The target was a bacterial xylose isomerase-like TIM barrel domain-containing protein.

Target sequence: MRSTRELCAYAKEKGDMPICCEVFDYDIDKKALIGPAHLAARYAKTIREEFDNFGLMVDLSHIPMIHETIEESILPVKEYIIHAHMGNTVIKSPECEAYGDNHPRFGFPNSENDVPELARYLRLLLTIGFLNEKTRPIVSFEVKPWKDEWPEAVIANAKRTLNLAWELV

Starting nanobody, numbered sequentially along the chain: EVQLVESGGGVVQPGGSLRLSCVASRITESIEVMAWYRQTPGNQRDWLATIDDDYPDFYADSVKGRFTVSRDNAKNTVYLQMNSLRPEDTALYYCRDKERDYWGQGTLVTVSS

A model of the two together, with the target as the first chain:
């Protein structure tokens, strides 16, 4: 909490820069201070009482690692979202090389996210007003190749997945 | 180990109401964060609502205005009041302790003529 306040104050002095905190898995990688959406909302609310340049990043790949559904993860923090990532994860096969916060391609074997999940995520971000024509927010892929996968094919897969997901929105 | 038992499910006509209960047992501490979900065959569980002692309740858009969560800490019980029920609300309803990641076995709600 104190460090975040110091960063927000410093960023305002340097040009009113936003400070973004990623909502992250607490169980699998144990890297984040905040994981479940209700805790992320509490944290963000407390900071926003003092600083208007603080926000949260949500990531489709992290939602399964938090053990939440998409709506469960997004709705409590909807007022605080300033950045969003699109990606995938494996959480049911610990022996998998891409297990955890390792960002396999959409549709990776035994993984959590493909076209339906991305569509549900995008529709929700649109419904809550994060995605809109006025602000044109940044939404980024976070995927990488595994084993013998070609980087160009992983990128092509991500683009195809996005196009198909938008058809379902 | 915490045990959660849902009850209050049953058959109801469209437009009707039901109140589901989730009783927590085998605990010495209150459960601060509880959530309700539902599931139809062949589908993933859908989140419905979260109740947190320190925060306002949160609802999925599909049930907001029709469903209400509440709790009775003296009984270690969380409730889901379901009003204006529709056939698409037919599902197996679960409660979950989000702090310890325990699930109940579910209670069936059927909305049909």
């Amino acid at each position: 909490m104190r460090s975040t306040r110091e960063l927000c104050a410093y960023a305002k002095e340097k040009g009113d820069m936003p400070i973004c905190c990623e909502v992250f898995d607490y169980d699998i990688d144990k890297k984040a201070l905040i994981g479940p959406a209700h805790l992320a909302a509490r944290y963000a609310k407390t900071i926003r009482e003092e600083f208007d340049n603080f926000g949260l990043m949500v990531d489709l790949s992290h939602i399964p690692m938090i053990h939440e559904t998409i709506e469960e993860s997004i709705l409590p923090v909807k007022e605080y979202i300033i950045h969003a990532h699109m990606g995938n994860t494996v959480i049911k096969s610990p022996e998998c090389e891409a297990y955890g916060d390792n960002h396999p391609r959409f549709g990776f074997p035994n993984s959590e996210n493909d076209v339906p999940e991305l569509a549900r995520y995008l529709r929700l971000l649109l419904t809550i007003g994060f995605l809109n024509e006025k602000t044109r927010p940044i939404v980024s892929f976070e995927v990488k190749p595994w084993k013998d996968e070609w980087p160009e094919a992983v990128i092509a897969n991500a683009k195809r997945t996005l196009n198909l997901a938008w058809e379902l929105v | 180990e915490v045990q959660l038992v849902e009850s209050g499910g049953g058959v109801v006509q469209p437009g009707g109401s039901l109140r589901l209960s989730c009783v927590a047992s085998r605990i010495t501490e209150s459960i601060e964060v509880m959530a309700w979900y539902r599931q139809t065959p062949g589908n993933q569980r859908d989140w419905l609502a979260t109740i947190d002692d320190d925060y306002p309740d949160f609802y999925a858009d599909s049930v907001k205005g029709r469903f209400t969560v509440s709790r009775d800490n003296a009984k270690n019980t969380v409730y889901l009041q379901m009003n204006s029920l529709r056939p698409e609300d037919t599902a197996l309803y679960y409660c979950r302790d989000k702090e310890r990641d325990y699930w109940g076995q579910g209670t069936l709600v059927t909305v049909s003529s």

All structures and binding effects described here were computed, and experiments would be needed to confirm them.

## Mutant 1: positions 52 and 58

The CDR2 mutations p.Asp52Gly and p.Phe58Lys together greatly reduced predicted binding relative to the starting nanobody. Asp52 had formed a salt bridge with target Arg42, and Phe58 had rested against target Pro76. The mutant could not be placed reliably on the target. Glycine removed a charge partner and lysine put a charge against a nonpolar surface, so either could have contributed. The starting design remained the current lead.

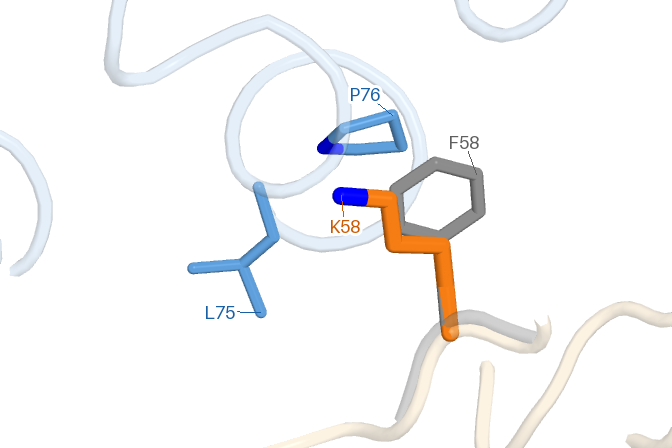
The p.Phe58Lys mutation is overlaid on the earlier design's pose near target Leu75 and Pro76, with the old side chain in gray, the new one in orange and target residues in blue. The close-ups each come from a single predicted structure, whose polar contacts are dashed; the discussion ignores those that don't recur across predictions.

## Mutant 2: position 53

With p.Asp53Ile in CDR2, predicted binding was essentially unchanged. Neither aspartate nor isoleucine made a lasting contact with the target, which probably explains why exchanging a charge for a hydrophobic group mattered so little. The mutation was not retained.

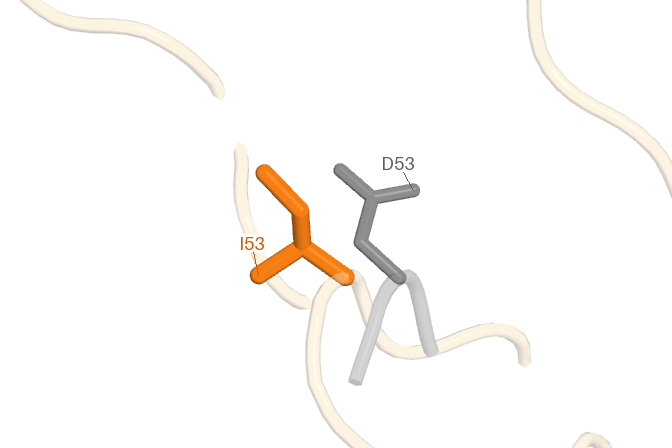
Binder mutation p.Asp53Ile is shown, with no target residue near enough to be drawn.

## Mutant 3: position 54

The predicted effect of p.Asp54Asn, also in CDR2, was neutral. Asp54 had paired with target Arg42, whereas the uncharged asparagine only grazed it. This salt bridge therefore appeared dispensable, perhaps because binder Asp52 could still offer the arginine a negative charge. The current lead kept Asp54.

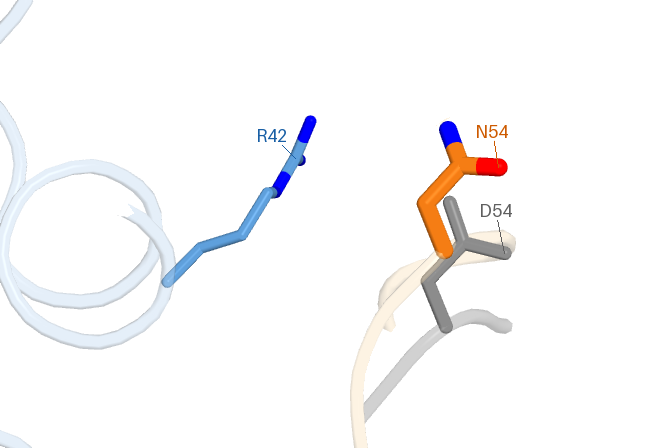
Binder mutation p.Asp54Asn is shown beside target Arg42.

## Mutant 4: position 58

On its own, p.Phe58Met was expected to hurt binding. The phenylalanine had lain against Pro76 in a target loop, and with methionine no dependable binding pose emerged. Aromatic rings stack well on proline, and a flexible chain may have been a poor substitute despite being hydrophobic. Phe58 stayed in place.

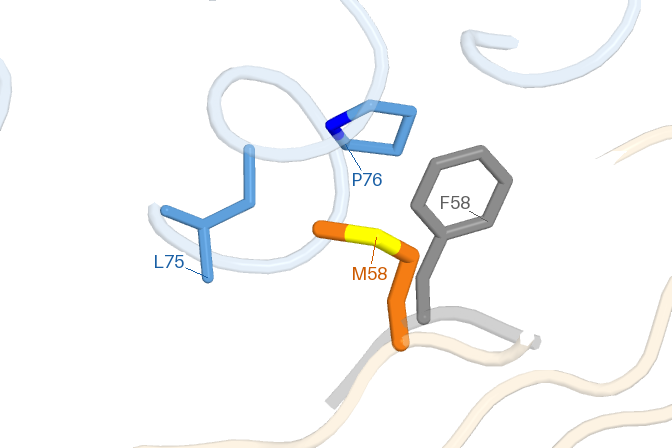
Binder mutation p.Phe58Met is shown with target Leu75 and Pro76.

## Mutant 5: positions 54 and 98

Combining p.Asp54Glu in CDR2 with p.Lys98Ser in CDR3 had a strongly negative predicted effect. Asp54 had formed a salt bridge with target Arg42, and Lys98 had bridged to target Glu68 and Glu72. The mutant's position on the target was uncertain. Glutamate preserved the charge at position 54, while serine could neither match lysine's reach nor balance the acidic patch. The loss of Lys98 was thus the likelier cause, although it was not tested alone. Both mutations were discarded.

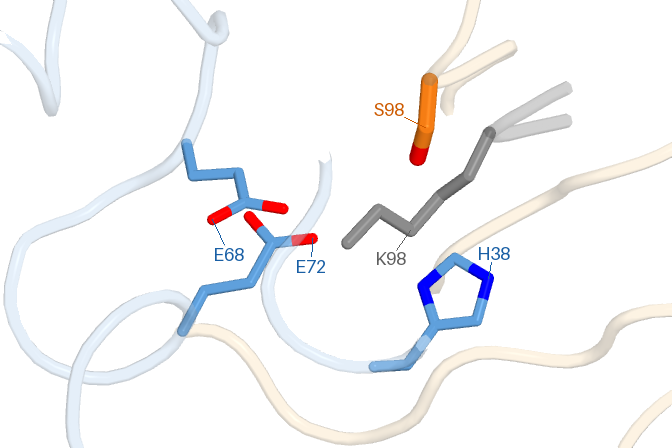
Binder mutation p.Lys98Ser is shown with target His38, Glu68 and Glu72.

## Mutant 6: positions 35 and 98

The pairing of p.Ala35Leu in CDR1 with p.Lys98Leu was expected to reduce affinity sharply. Ala35 had only brushed target Glu72, next to the salt bridges from Lys98 to target Glu68 and Glu72. No reliable complex was obtained for the mutant. Leucine at position 98 could not pair with these acids, and leucine at position 35 may have crowded Glu72. The two effects could not be separated, and the current lead was kept.

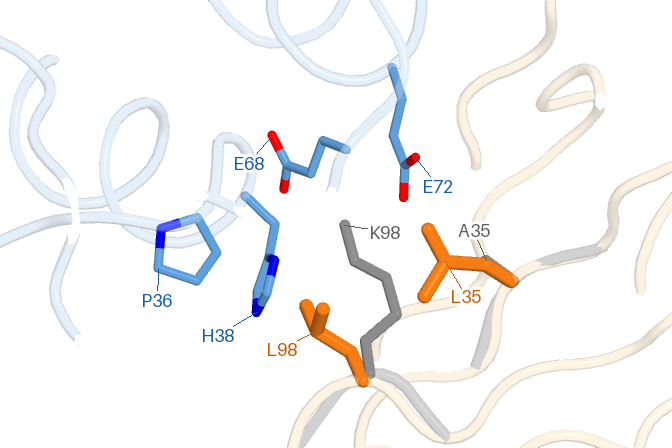
Mutations p.Lys98Leu and p.Ala35Leu are overlaid on the earlier design's pose near target Pro36, His38, Glu68 and Glu72.

## Mutant 7: position 55

The CDR2 mutation p.Tyr55Phe improved predicted binding. Tyr55 had leaned on target Arg42 and hydrogen-bonded to its backbone. Phenylalanine gave up that bond but lay across Ala41, Arg42 and Lys45 of the same target helix. Removing the hydroxyl may have let the ring settle on the alanine and the hydrocarbon stems of the two basic residues. Elsewhere, binder Asp54 and Asp61 gained hydrogen bonds involving backbone atoms, with target Lys45 and Glu71 respectively, and Phe58 reached target Leu75. This mutant became the current lead.

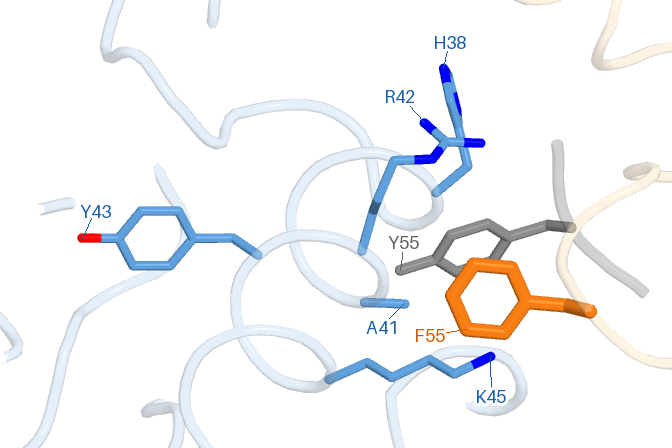
Binder mutation p.Tyr55Phe is shown with target His38, Ala41, Arg42, Tyr43 and Lys45.

## Mutant 8: positions 96 and 101

Predicted binding fell when the CDR3 mutations p.Arg96Asn and p.Asp101Ile were introduced together. Arg96 had hydrogen-bonded to the backbone of target His67 and formed a salt bridge with target Glu72, while Asp101 had made only marginal contact with target Tyr26. Neither replacement engaged the target consistently. The short, neutral asparagine was the more plausible cause because arginine's contacts had been more substantial, but the pair did not establish this. Neither mutation was carried forward.

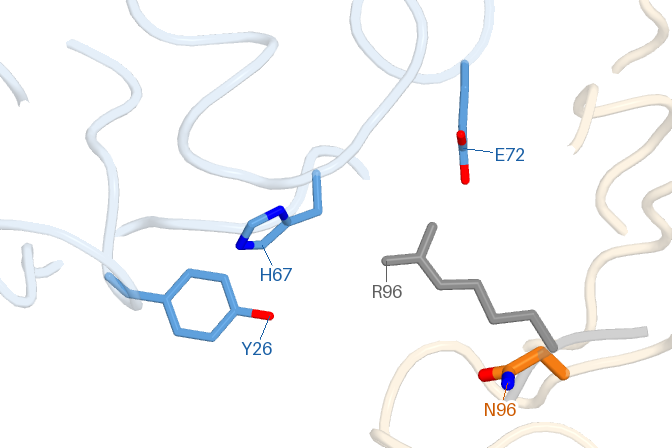
Binder mutation p.Arg96Asn is shown with target Tyr26, His67 and Glu72.

## Mutant 9: positions 52 and 56

Together, p.Asp52Ile and p.Pro56Glu in CDR2 were expected to enhance affinity. Position 52 exchanged its salt bridge with target Arg42 for packing against target His38. Pro56 had made no stable contact, and the glutamate replacing it came lightly against target Lys45. Binder Asp53 gained a backbone hydrogen bond with Arg42, while Asp54 lost its links to Arg42 and Lys45, and Phe58 lost contact with target Leu75. Binder Lys64 also approached the like-charged target Lys78.

Nonpolar packing and a better-seated loop may have outweighed the lost salt bridges, which often contribute little when exposed to water. Neither mutation could be credited alone. Both joined Phe55 in the current lead.

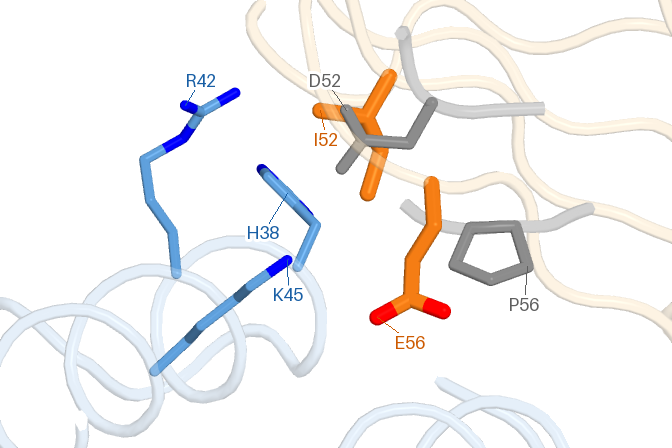
Binder mutations p.Asp52Ile and p.Pro56Glu are shown with target His38, Arg42 and Lys45.

## Mutant 10: position 58

For p.Phe58Val, the predicted effect was large and negative. Valine still contacted target Pro76, as phenylalanine had, and also touched target Leu75, while binder Ile52 gained packing against target Arg42. These contacts did not account for the decline. Taken with the methionine result, it suggested that a broad, flat ring mattered more here than hydrophobicity alone. The mutation was rejected.

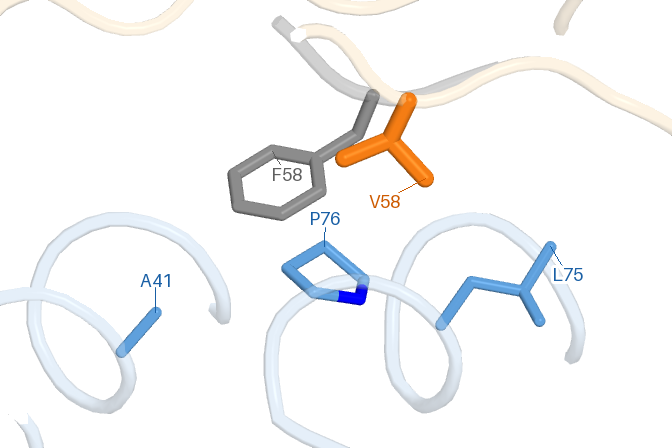
Binder mutation p.Phe58Val is shown with target Ala41, Leu75 and Pro76.

## Mutant 11: position 55

Introducing p.Phe55Asp was expected to hurt binding severely. Phe55 had covered target Ala41, Arg42 and Lys45, but aspartate held no contact despite the positive charges on that helix. Binder Glu32 and Asp53 formed salt bridges with Arg42, Phe58 regained target Leu75, and Lys64 moved away from target Lys78. However, the Asp53 backbone hydrogen bond was lost, as was packing of binder Lys98 against target His38. The new charge pairs apparently could not replace the ring's packing, and the current lead retained Phe55.

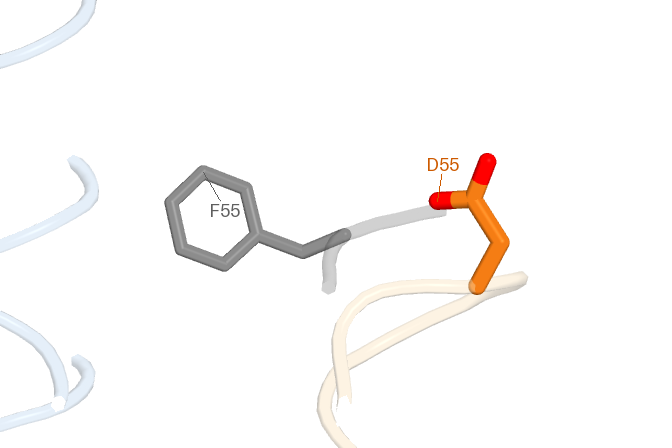
The p.Phe55Asp mutation is shown with the previous binder overlaid on the new pose and no target residue near enough to be drawn.

## Mutant 12: position 56

Predicted binding was greatly reduced by p.Glu56Asp. Glutamate had just reached target Lys45, and aspartate, one methylene shorter, no longer did. So light a contact did not readily explain so large an effect. Aspartate's different backbone preferences might also have disturbed CDR2. Glu56 was kept.

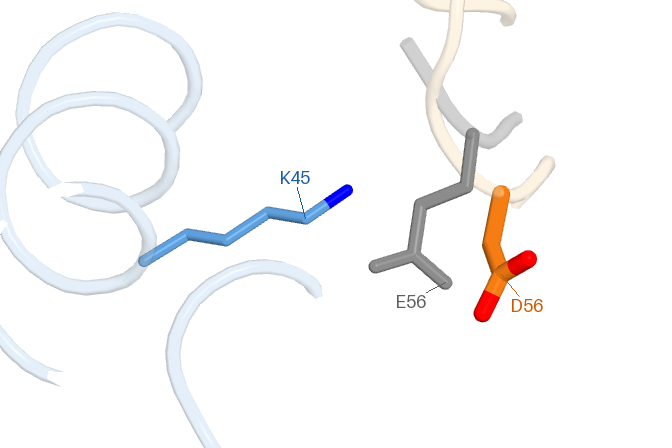
Binder mutation p.Glu56Asp is shown beside target Lys45.

## Mutant 13: positions 33 and 101

The combination of p.Val33Ala in CDR1 and p.Asp101Asn in CDR3 left predicted binding about the same. Alanine preserved valine's contact with target His38, and Asn101 skimmed target Tyr26, which Asp101 had not steadily touched in the current lead. The binder shifted, bringing Ile52 onto target Pro76, Asp54 into a backbone hydrogen bond with target Lys45, and Glu56 into a salt bridge with target Lys78. The bond between Asp53 and target Arg42 disappeared, along with the approach of Lys64 to Lys78. Gains and losses may have balanced, and the mutations were not adopted.

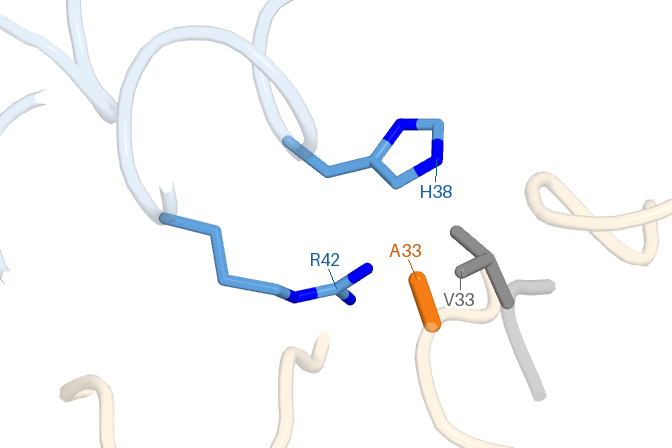
Binder mutation p.Val33Ala is shown with target His38 and Arg42.

## Mutant 14: positions 56 and 58

When p.Glu56Asp was paired with p.Phe58Ile, the predicted effect was strongly negative. Asp56 again fell short of target Lys45, while Ile58 preserved the contact with target Pro76. Binder Ile52 also reached Pro76, Glu32 paired with target Arg42, and Asp54 gained a backbone hydrogen bond with Lys45. Asp53 lost its bond to Arg42, and Lys64 left the vicinity of target Lys78. Because p.Glu56Asp alone had caused a large predicted loss, the cost of isoleucine could not be judged. The current lead stood.

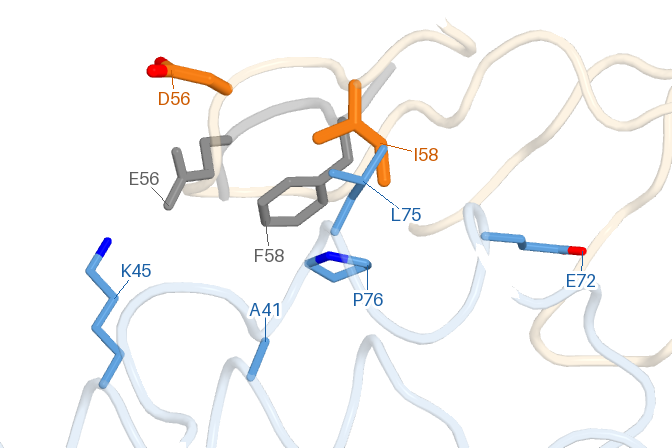
Binder mutations p.Phe58Ile and p.Glu56Asp are shown with target Ala41, Lys45, Glu72, Leu75 and Pro76.

## Mutant 15: position 55

The mutation p.Phe55Gln was expected to reduce affinity substantially. In place of the ring's packing on target Ala41, Arg42 and Lys45, glutamine made only glancing contacts with target His38, Ala41 and Arg42. As with aspartate, Phe58 gained target Leu75 and Lys64 drew away from target Lys78, while Asp53 lost its bond to Arg42 and Lys98 its packing on His38. A neutral polar side chain thus seemed unable to replace the aromatic surface either, and it was not retained.

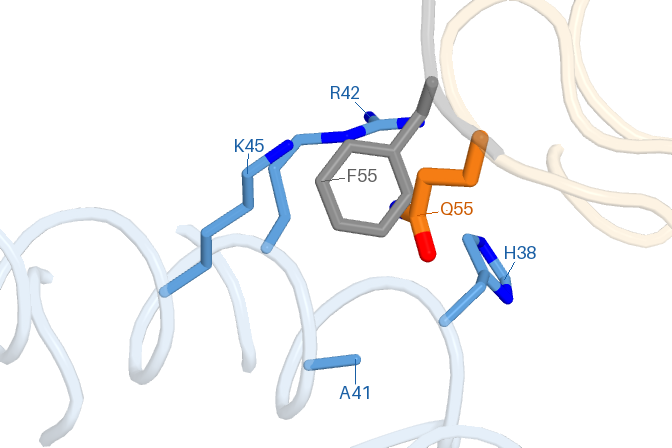
Binder mutation p.Phe55Gln is shown with target His38, Ala41, Arg42 and Lys45.

## Overall design and target preferences

Mutant 9 was the best design, carrying p.Asp52Ile, p.Tyr55Phe and p.Pro56Glu. Its predicted binding was far better than that of the starting nanobody, and its interface was modelled with moderate confidence.

Final sequence: EVQLVESGGGVVQPGGSLRLSCVASRITESIEVMAWYRQTPGNQRDWLATIIDDFEDFYADSVKGRFTVSRDNAKNTVYLQMNSLRPEDTALYYCRDKERDYWGQGTLVTVSS

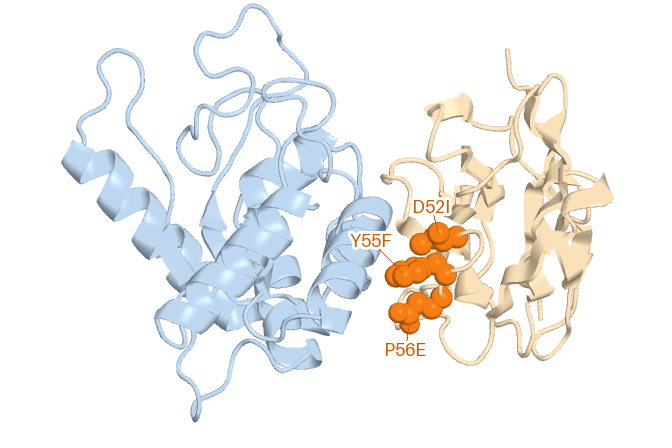
The final complex is shown with the target in pale blue, the binder in pale orange and the side chains that differ from the start as orange spheres.

The predictions favored aromatic rings at two CDR2 positions: Phe55 across target Ala41, Arg42 and Lys45, and Phe58 against target Pro76. Ile52, beside Val33 on target His38, was favored jointly with Glu56 near target Lys45. In CDR3, the long basic side chains of Arg96 and Lys98 suited the target region of His67, Glu68 and Glu72, although both were replaced only in double mutants. Framework Tyr37 hydrogen-bonded to target Glu72, and Trp47 covered target Thr69, Glu71, Glu72 and Leu75, but neither was varied. Isoleucine at 53, asparagine at 54, and alanine at 33 paired with asparagine at 101 were tolerated without predicted benefit.

The predictions argued against small or polar replacements for Phe55, nonaromatic residues at 58, shortening Glu56 to aspartate, and removing the positive charges at 96 and 98. Overall, they favored nonpolar packing over additional salt bridges on the target's Arg42 helix, with positive charge kept opposite Glu68 and Glu72.